# Fitting a nanobody to a bacterial ribosome-associated protein

The surface this nanobody covers is mostly loop, with a short piece of helix, and it mixes acidic, basic and nonpolar side chains. It belongs to the target, a bacterial ribosome-associated protein. Every structure and every shift in binding described here is computed, not measured.

Target sequence: MREFKLSTEHIELVKLLKLLRIAQTGGHAKIIVEDGEVIRNGEPEFRKRAKLVKGDVLEIMGETIKIV

Starting nanobody: QVQLQESGGGLVQPGGSLRLSCAASGFLSDDDIMNWVRQAPGEGREWVSSIFWDTGRTYYADSVKGRFTIARDNVKNTLYLLMDSLKSDDTAVYYCARVDRLGEYTIADYDSWGQGTQVTVSS

In silico complex, binder last:
Amino acid sequence: MREFKLSTEHIELVKLLKLLRIAQTGGHAKIIVEDGEVIRNGEPEFRKRAKLVKGDVLEIMGETIKIV
Amino acid sequence: QVQLQESGGGLVQPGGSLRLSCAASGFLSDDDIMNWVRQAPGEGREWVSSIFWDTGRTYYADSVKGRFTIARDNVKNTLYLLMDSLKSDDTAVYYCARVDRLGEYTIADYDSWGQGTQVTVSS
Repeated sequence: MREFKLSTEHIELVKLLKLLRIAQTGGHAKIIVEDGEVIRNGEPEFRKRAKLVKGDVLEIMGETIKIV
Repeated sequence: QVQLQESGGGLVQPGGSLRLSCAASGFLSDDDIMNWVRQAPGEGREWVSSIFWDTGRTYYADSVKGRFTIARDNVKNTLYLLMDSLKSDDTAVYYCARVDRLGEYTIADYDSWGQGTQVTVSS
């Protein structure tokens, strides 16, 4: 399990995907999200602009990321 | 505002089938994703299935793949869940839920929920 430490109250999912280099562009992030590749707290997150907060647990392409 | 109402639940034996319906009042848009989510007594909720309203693209939890089918009827503004090969572990209240995929949300939740319909699988 990786941890991603927030420096603010939230981070947009598309920004996180780009910071983790899972997505190269916003368009790439959209495809990943719409393909159901992001599982947030056990459920698919289909909103690329979802605002992730401390305590969220993501599963993306075989990796588990906890927002802290 | 979209209001959602589920129906079609009931008591069924293991191996049986049910068809759930979710009627949407108001207009569902091309950006909506419709979902089935279930909750057993004393348990957290469990996502079951999703369908993109515009394309009809479908997604299923591993626990229901091959047994459940999500479908939509754009003319009747109705979401369906066809459940086959039901097992006792499928016993739950089933909710339909809507999310706008273009929305900006700080919550890990859906925008609208129905009131739920009970499915009970017992021998």

Residues are numbered sequentially along each chain, not by an antibody scheme. Each variant is made from the running best and compared with it, beginning with the starting nanobody. Substitutions are always in the binder, whose three binding loops are CDR1, CDR2 and CDR3.

## The start of CDR3

Q: Briefly, what does Arg101Gly do to binding?

A: It greatly impairs predicted binding. The binder's Arg101 only grazes target Glu34, Phe46, Arg47 and Lys48, yet with glycine the nanobody cannot be placed reliably on the target. Such light contacts do not explain the loss, though glycine may make the loop too flexible.

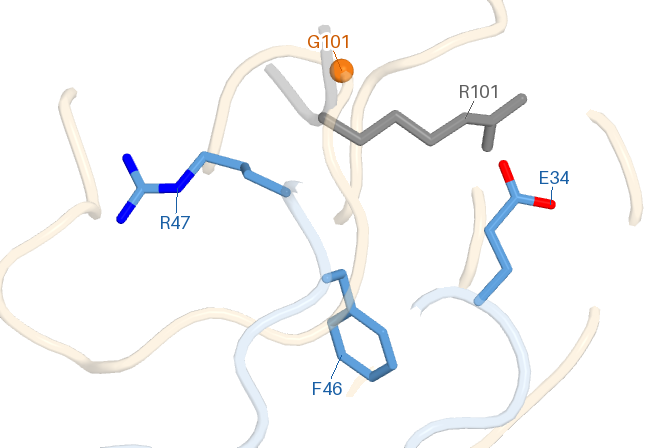
Arg101Gly, laid onto the earlier design's pose, with the old side chain in gray, the new residue in orange and target Glu34, Phe46 and Arg47 in blue. Here and below, any dashes link polar atoms that lie close in one sampled model; a bond that most other predictions lack is treated as absent in the text.

Q: How does the Val99Asp variant stack up against the running best?

A: Far behind it in predicted binding. The binder's Val99 rests against target Arg47, and aspartate leaves no dependable bound model. An acid might seem a natural partner for arginine, but this spot may call for nonpolar packing instead.

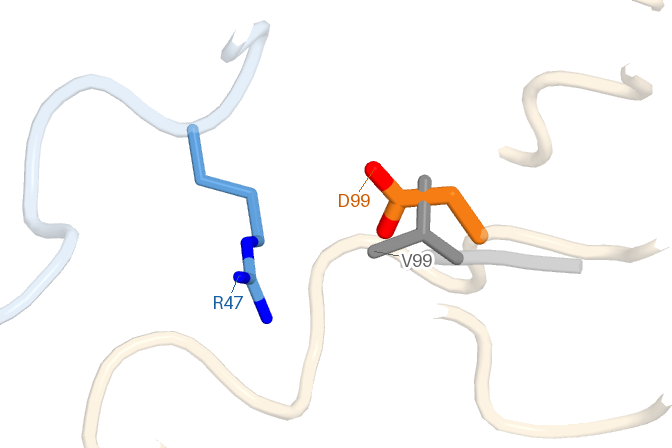
Val99Asp beside target Arg47.

Q: With Val99Glu, would the binder hold the target more firmly?

A: No, much less firmly, by prediction. Glutamate reaches one carbon farther than aspartate, but valine's contact with target Arg47 again gives way to an uncertain placement. This suggests that the trouble is charge rather than reach.

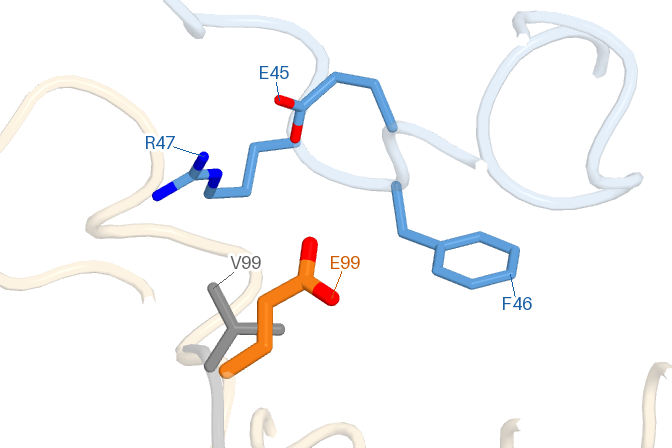
Val99Glu, overlaid on the earlier design's pose, with target Glu45, Phe46 and Arg47.

Q: Would the Val99Tyr variant outcompete the running best for the target?

A: Yes, it is predicted to, and it becomes the running best. Tyrosine keeps valine's contact with target Arg47 and also lies against target Phe46. Its broad ring probably covers surface that the small valine cannot reach.

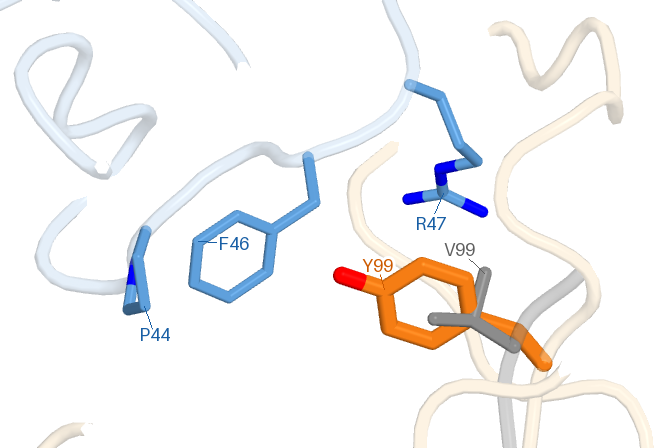
Val99Tyr with target Pro44, Phe46 and Arg47.

Q: In short, how does Asp100Ser affect binding?

A: It impairs modelled binding, so the binder keeps Asp100. Aspartate and serine both merely brush target Arg47, which leaves the difference unexplained by contacts.

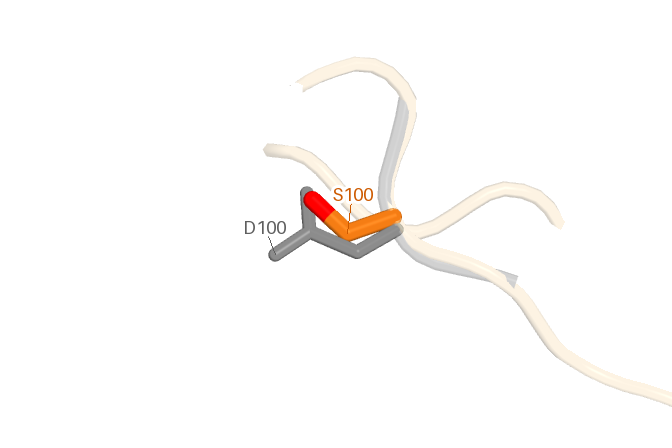
Asp100Ser, with no target residue near enough to be drawn.

## Along CDR3

Q: Where does Ala108Asn stand against the running best?

A: Roughly level in predicted binding, and alanine stays. The binder's Ala108 makes only glancing contact with target Arg40, Glu45 and Arg47. Asparagine settles against Arg40 and hydrogen-bonds to its backbone, but that bond may only repay the cost of taking the amide out of water.

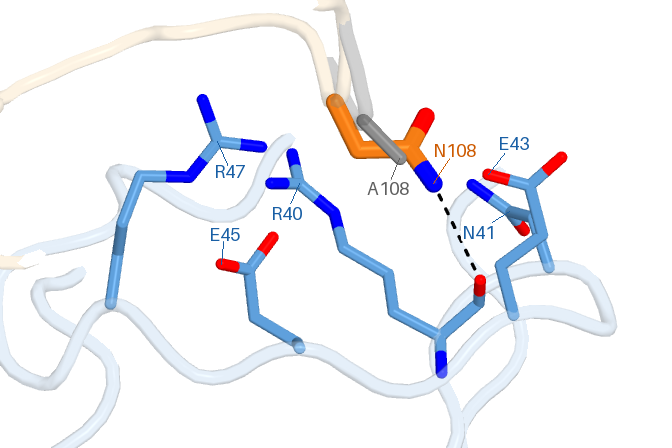
Ala108Asn among target Arg40, Asn41, Glu43, Glu45 and Arg47.

Q: Would Ile107Asp give the binder a firmer hold?

A: No, the expected hold is about as firm as before, and the substitution is not kept. Both side chains just skim target Arg40 and Arg47. The acid forms no salt bridge with either, so nearby opposite charges do not guarantee a gain.

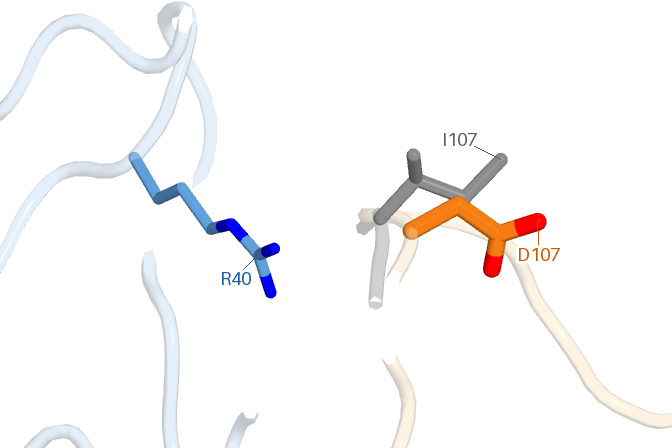
Ile107Asp near target Arg40.

Q: Would the Arg101Glu variant beat the running best to the target?

A: No, it is predicted to lose. Where arginine lightly touches target Glu34, Phe46, Arg47 and Lys48, glutamate makes a salt bridge and a backbone-to-backbone hydrogen bond with Lys48. It also brings negative charge close to Glu34. That repulsion, or the loss of arginine itself, may outweigh the new bonds.

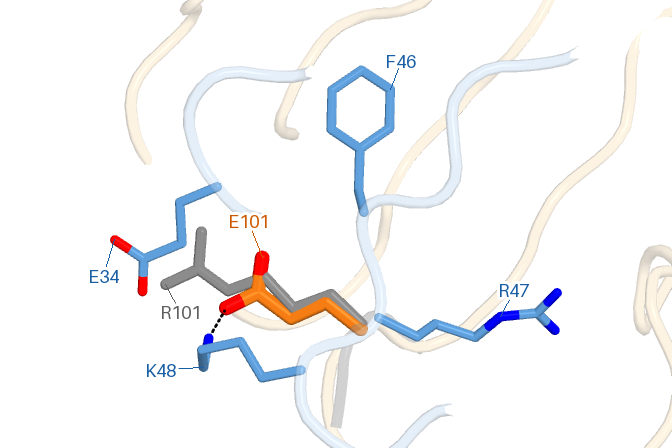
Arg101Glu with target Glu34, Phe46, Arg47 and Lys48.

## CDR1

Q: Briefly, what does Ile33Val mean for binding?

A: It improves predicted binding, and Val33 joins Tyr99 in the running best. Both isoleucine and valine sit against target Phe46. Elsewhere, the binder's Arg101 now packs against that same ring, and its Arg57 gains a hydrogen bond to the backbone of target Glu34. Trimming one carbon may let the surrounding loops settle closer.

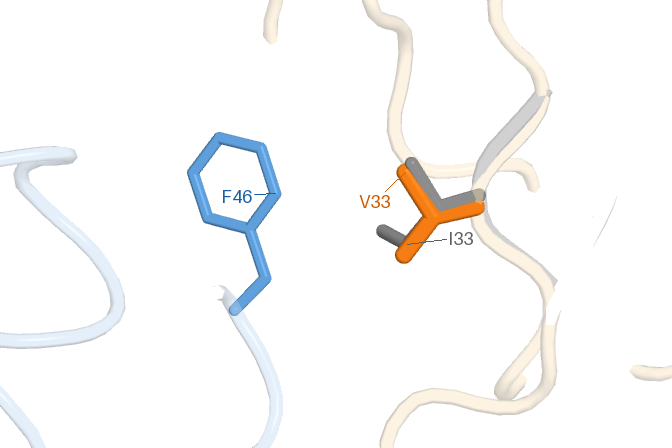
Ile33Val beside target Phe46.

## CDR3 and the target's long loop

Q: How does Gly103Ser compare with the running best?

A: About level in modelled binding, so glycine remains. Glycine lies at the fringe of target Arg47, Arg49 and Ala50, and serine grazes only Arg47. A small side chain seems to be tolerated here without adding anything.

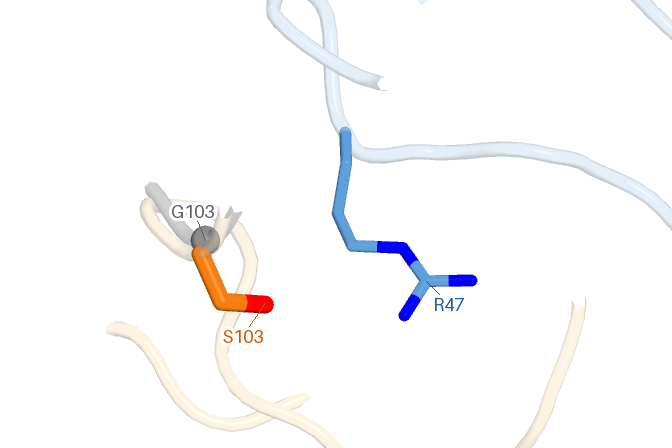
Gly103Ser near target Arg47.

Q: With Tyr105Ser and Ile107Ser together, would the binder hold on more firmly?

A: Yes, more firmly by prediction, and both serines enter the running best. Binder position 105 gives up its packing against target Arg47 but keeps its main-chain hydrogen bond with target Lys51. Position 107 goes from a faint touch on target Arg40 to a hydrogen bond made through its own backbone.

The binder also gains packing from Tyr59 onto target Asp35 and from Thr106 onto target His10. Smaller side chains may help the loop seat itself, but neither substitution can be credited alone.

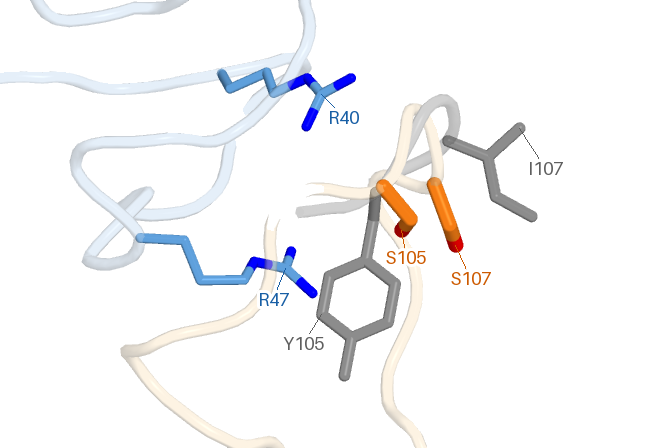
Tyr105Ser and Ile107Ser with target Arg40 and Arg47.

Q: Would a variant carrying Tyr99Glu and Glu104Gly outcompete the running best?

A: No, it is expected to lose by a wide margin. In the running best, Tyr99 lies against target Phe46 and Arg47 and hydrogen-bonds to the Phe46 backbone, while the binder's Glu104 packs and forms a salt bridge with target Arg49. With both replaced, no trustworthy bound arrangement emerges. This fits the earlier acids at position 99, although the two effects cannot be separated.

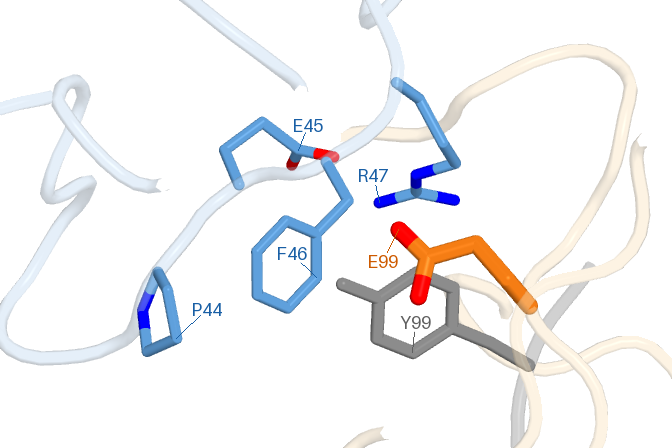
Tyr99Glu with target Pro44, Glu45, Phe46 and Arg47.

Q: In brief, what is the effect of Arg101Asp on binding?

A: It severely impairs predicted binding. Aspartate trades arginine's packing against target Phe46 for a salt bridge and a main-chain hydrogen bond with target Lys48. The binder's Phe52 and Tyr59 also lose their packing against target Glu34. Since glycine and glutamate fall behind too, arginine's length and positive charge probably suit this site.

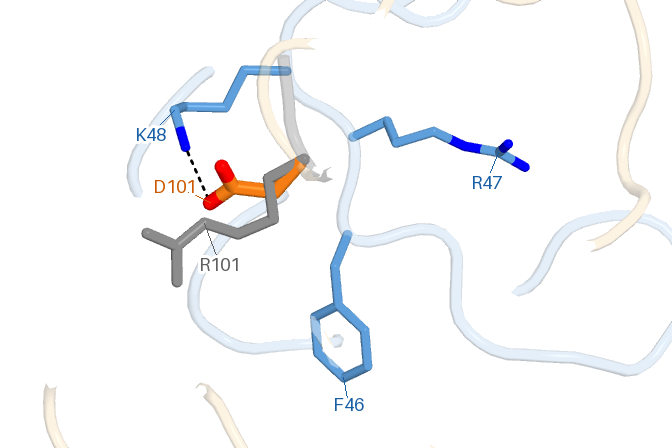
Arg101Asp with target Phe46, Arg47 and Lys48.

## CDR2 and the target's helix

Q: How does Arg57Ala measure up to the running best?

A: Behind it in computed binding. The binder's Arg57 forms a salt bridge with target Asp35 and a hydrogen bond to the backbone of target Glu34. Alanine makes no lasting contact, and the binder's Tyr59 stops packing against Glu34. The long, basic side chain appears to tether CDR2 to this acidic stretch.

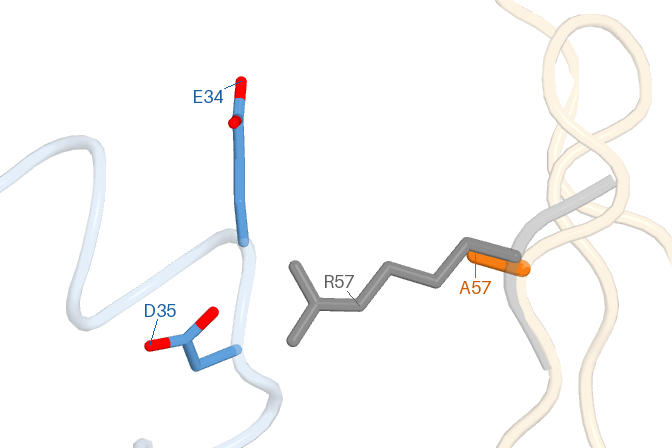
Arg57Ala with target Glu34 and Asp35.

## CDR3 and the target's arginines

Q: Given Glu104Gly and Ala108Asn, would the binder grip more firmly?

A: No, its predicted grip is less firm. Glycine loses glutamate's packing and salt bridge with target Arg49, and only brushes Arg49, Ala50 and Lys51. Asparagine keeps alanine's packing against target Arg40 and adds hydrogen bonds to that residue's backbone and to target Asn41.

Meanwhile, the binder's Tyr59, Thr106 and Tyr110 lose their packing against target Asp35, His10 and Glu43, respectively. Ala108Asn alone makes little difference in an earlier design, so suspicion falls on Glu104Gly, though it is not tested by itself.

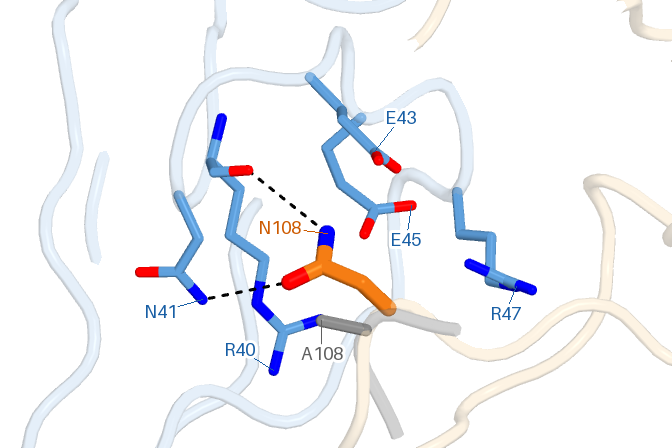
Ala108Asn with target Arg40, Asn41, Glu43, Glu45 and Arg47.

Q: Would the Tyr99Asp variant win the target from the running best?

A: No, it is predicted to lose heavily. Aspartate does form a salt bridge with target Arg47, but it sits near the like charge of target Glu45. It also lacks tyrosine's packing against Phe46 and Arg47 and its hydrogen bond to the Phe46 backbone.

The nanobody shifts position, its Tyr59 stops packing against target Glu34, and its Asp109 loses a backbone hydrogen bond to target Arg47. An ion pair seems a poor exchange for a well-seated ring.

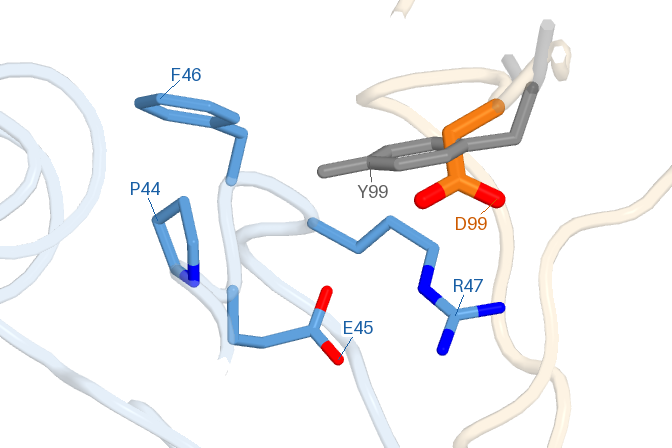
Tyr99Asp with target Pro44, Glu45, Phe46 and Arg47.

## The whole interface

The best design overall carries Ile33Val, Val99Tyr, Tyr105Ser and Ile107Ser. Its predicted binding is far better than the starting nanobody's, and its interface is modelled with confidence.

Final sequence: QVQLQESGGGLVQPGGSLRLSCAASGFLSDDDVMNWVRQAPGEGREWVSSIFWDTGRTYYADSVKGRFTIARDNVKNTLYLLMDSLKSDDTAVYYCARYDRLGESTSADYDSWGQGTQVTVSS

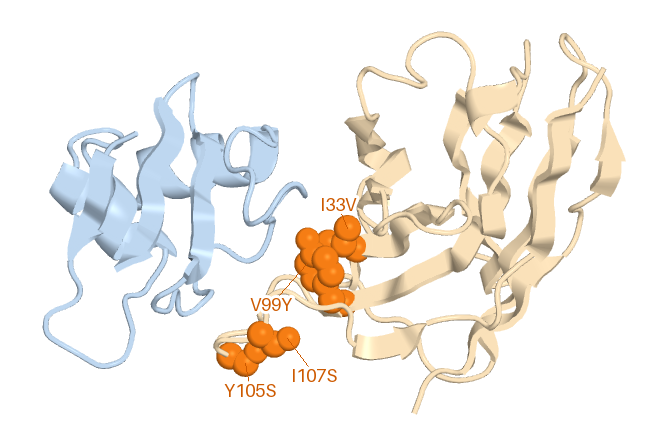
The final complex, with the target in pale blue, the binder in pale orange and the side chains that differ from the start as orange spheres.

The predictions favor a binder that surrounds target Phe46, here with Val33, Phe52, Tyr59, Tyr99 and Arg101. Among the residues tried, they prefer a compact nonpolar side chain at binder position 33, an aromatic ring able to hydrogen-bond at 99, and a long basic side chain at 101.

Around this center they favor matched charges: binder Arg57 with target Asp35 and, less certainly, binder Glu104 with target Arg49. The binder's Arg45, Trp47 and Tyr110 also meet target Glu43, although no variant tests them. At binder positions 105 and 107, where the backbone makes the hydrogen bonds, a pair of small serines is preferred.

The predictions argue against acids at binder positions 99 and 101, glycine at 101, serine at 100 and cutting Arg57 back to alanine. They also suggest judging any new salt bridge or hydrogen bond against the packing lost in making it.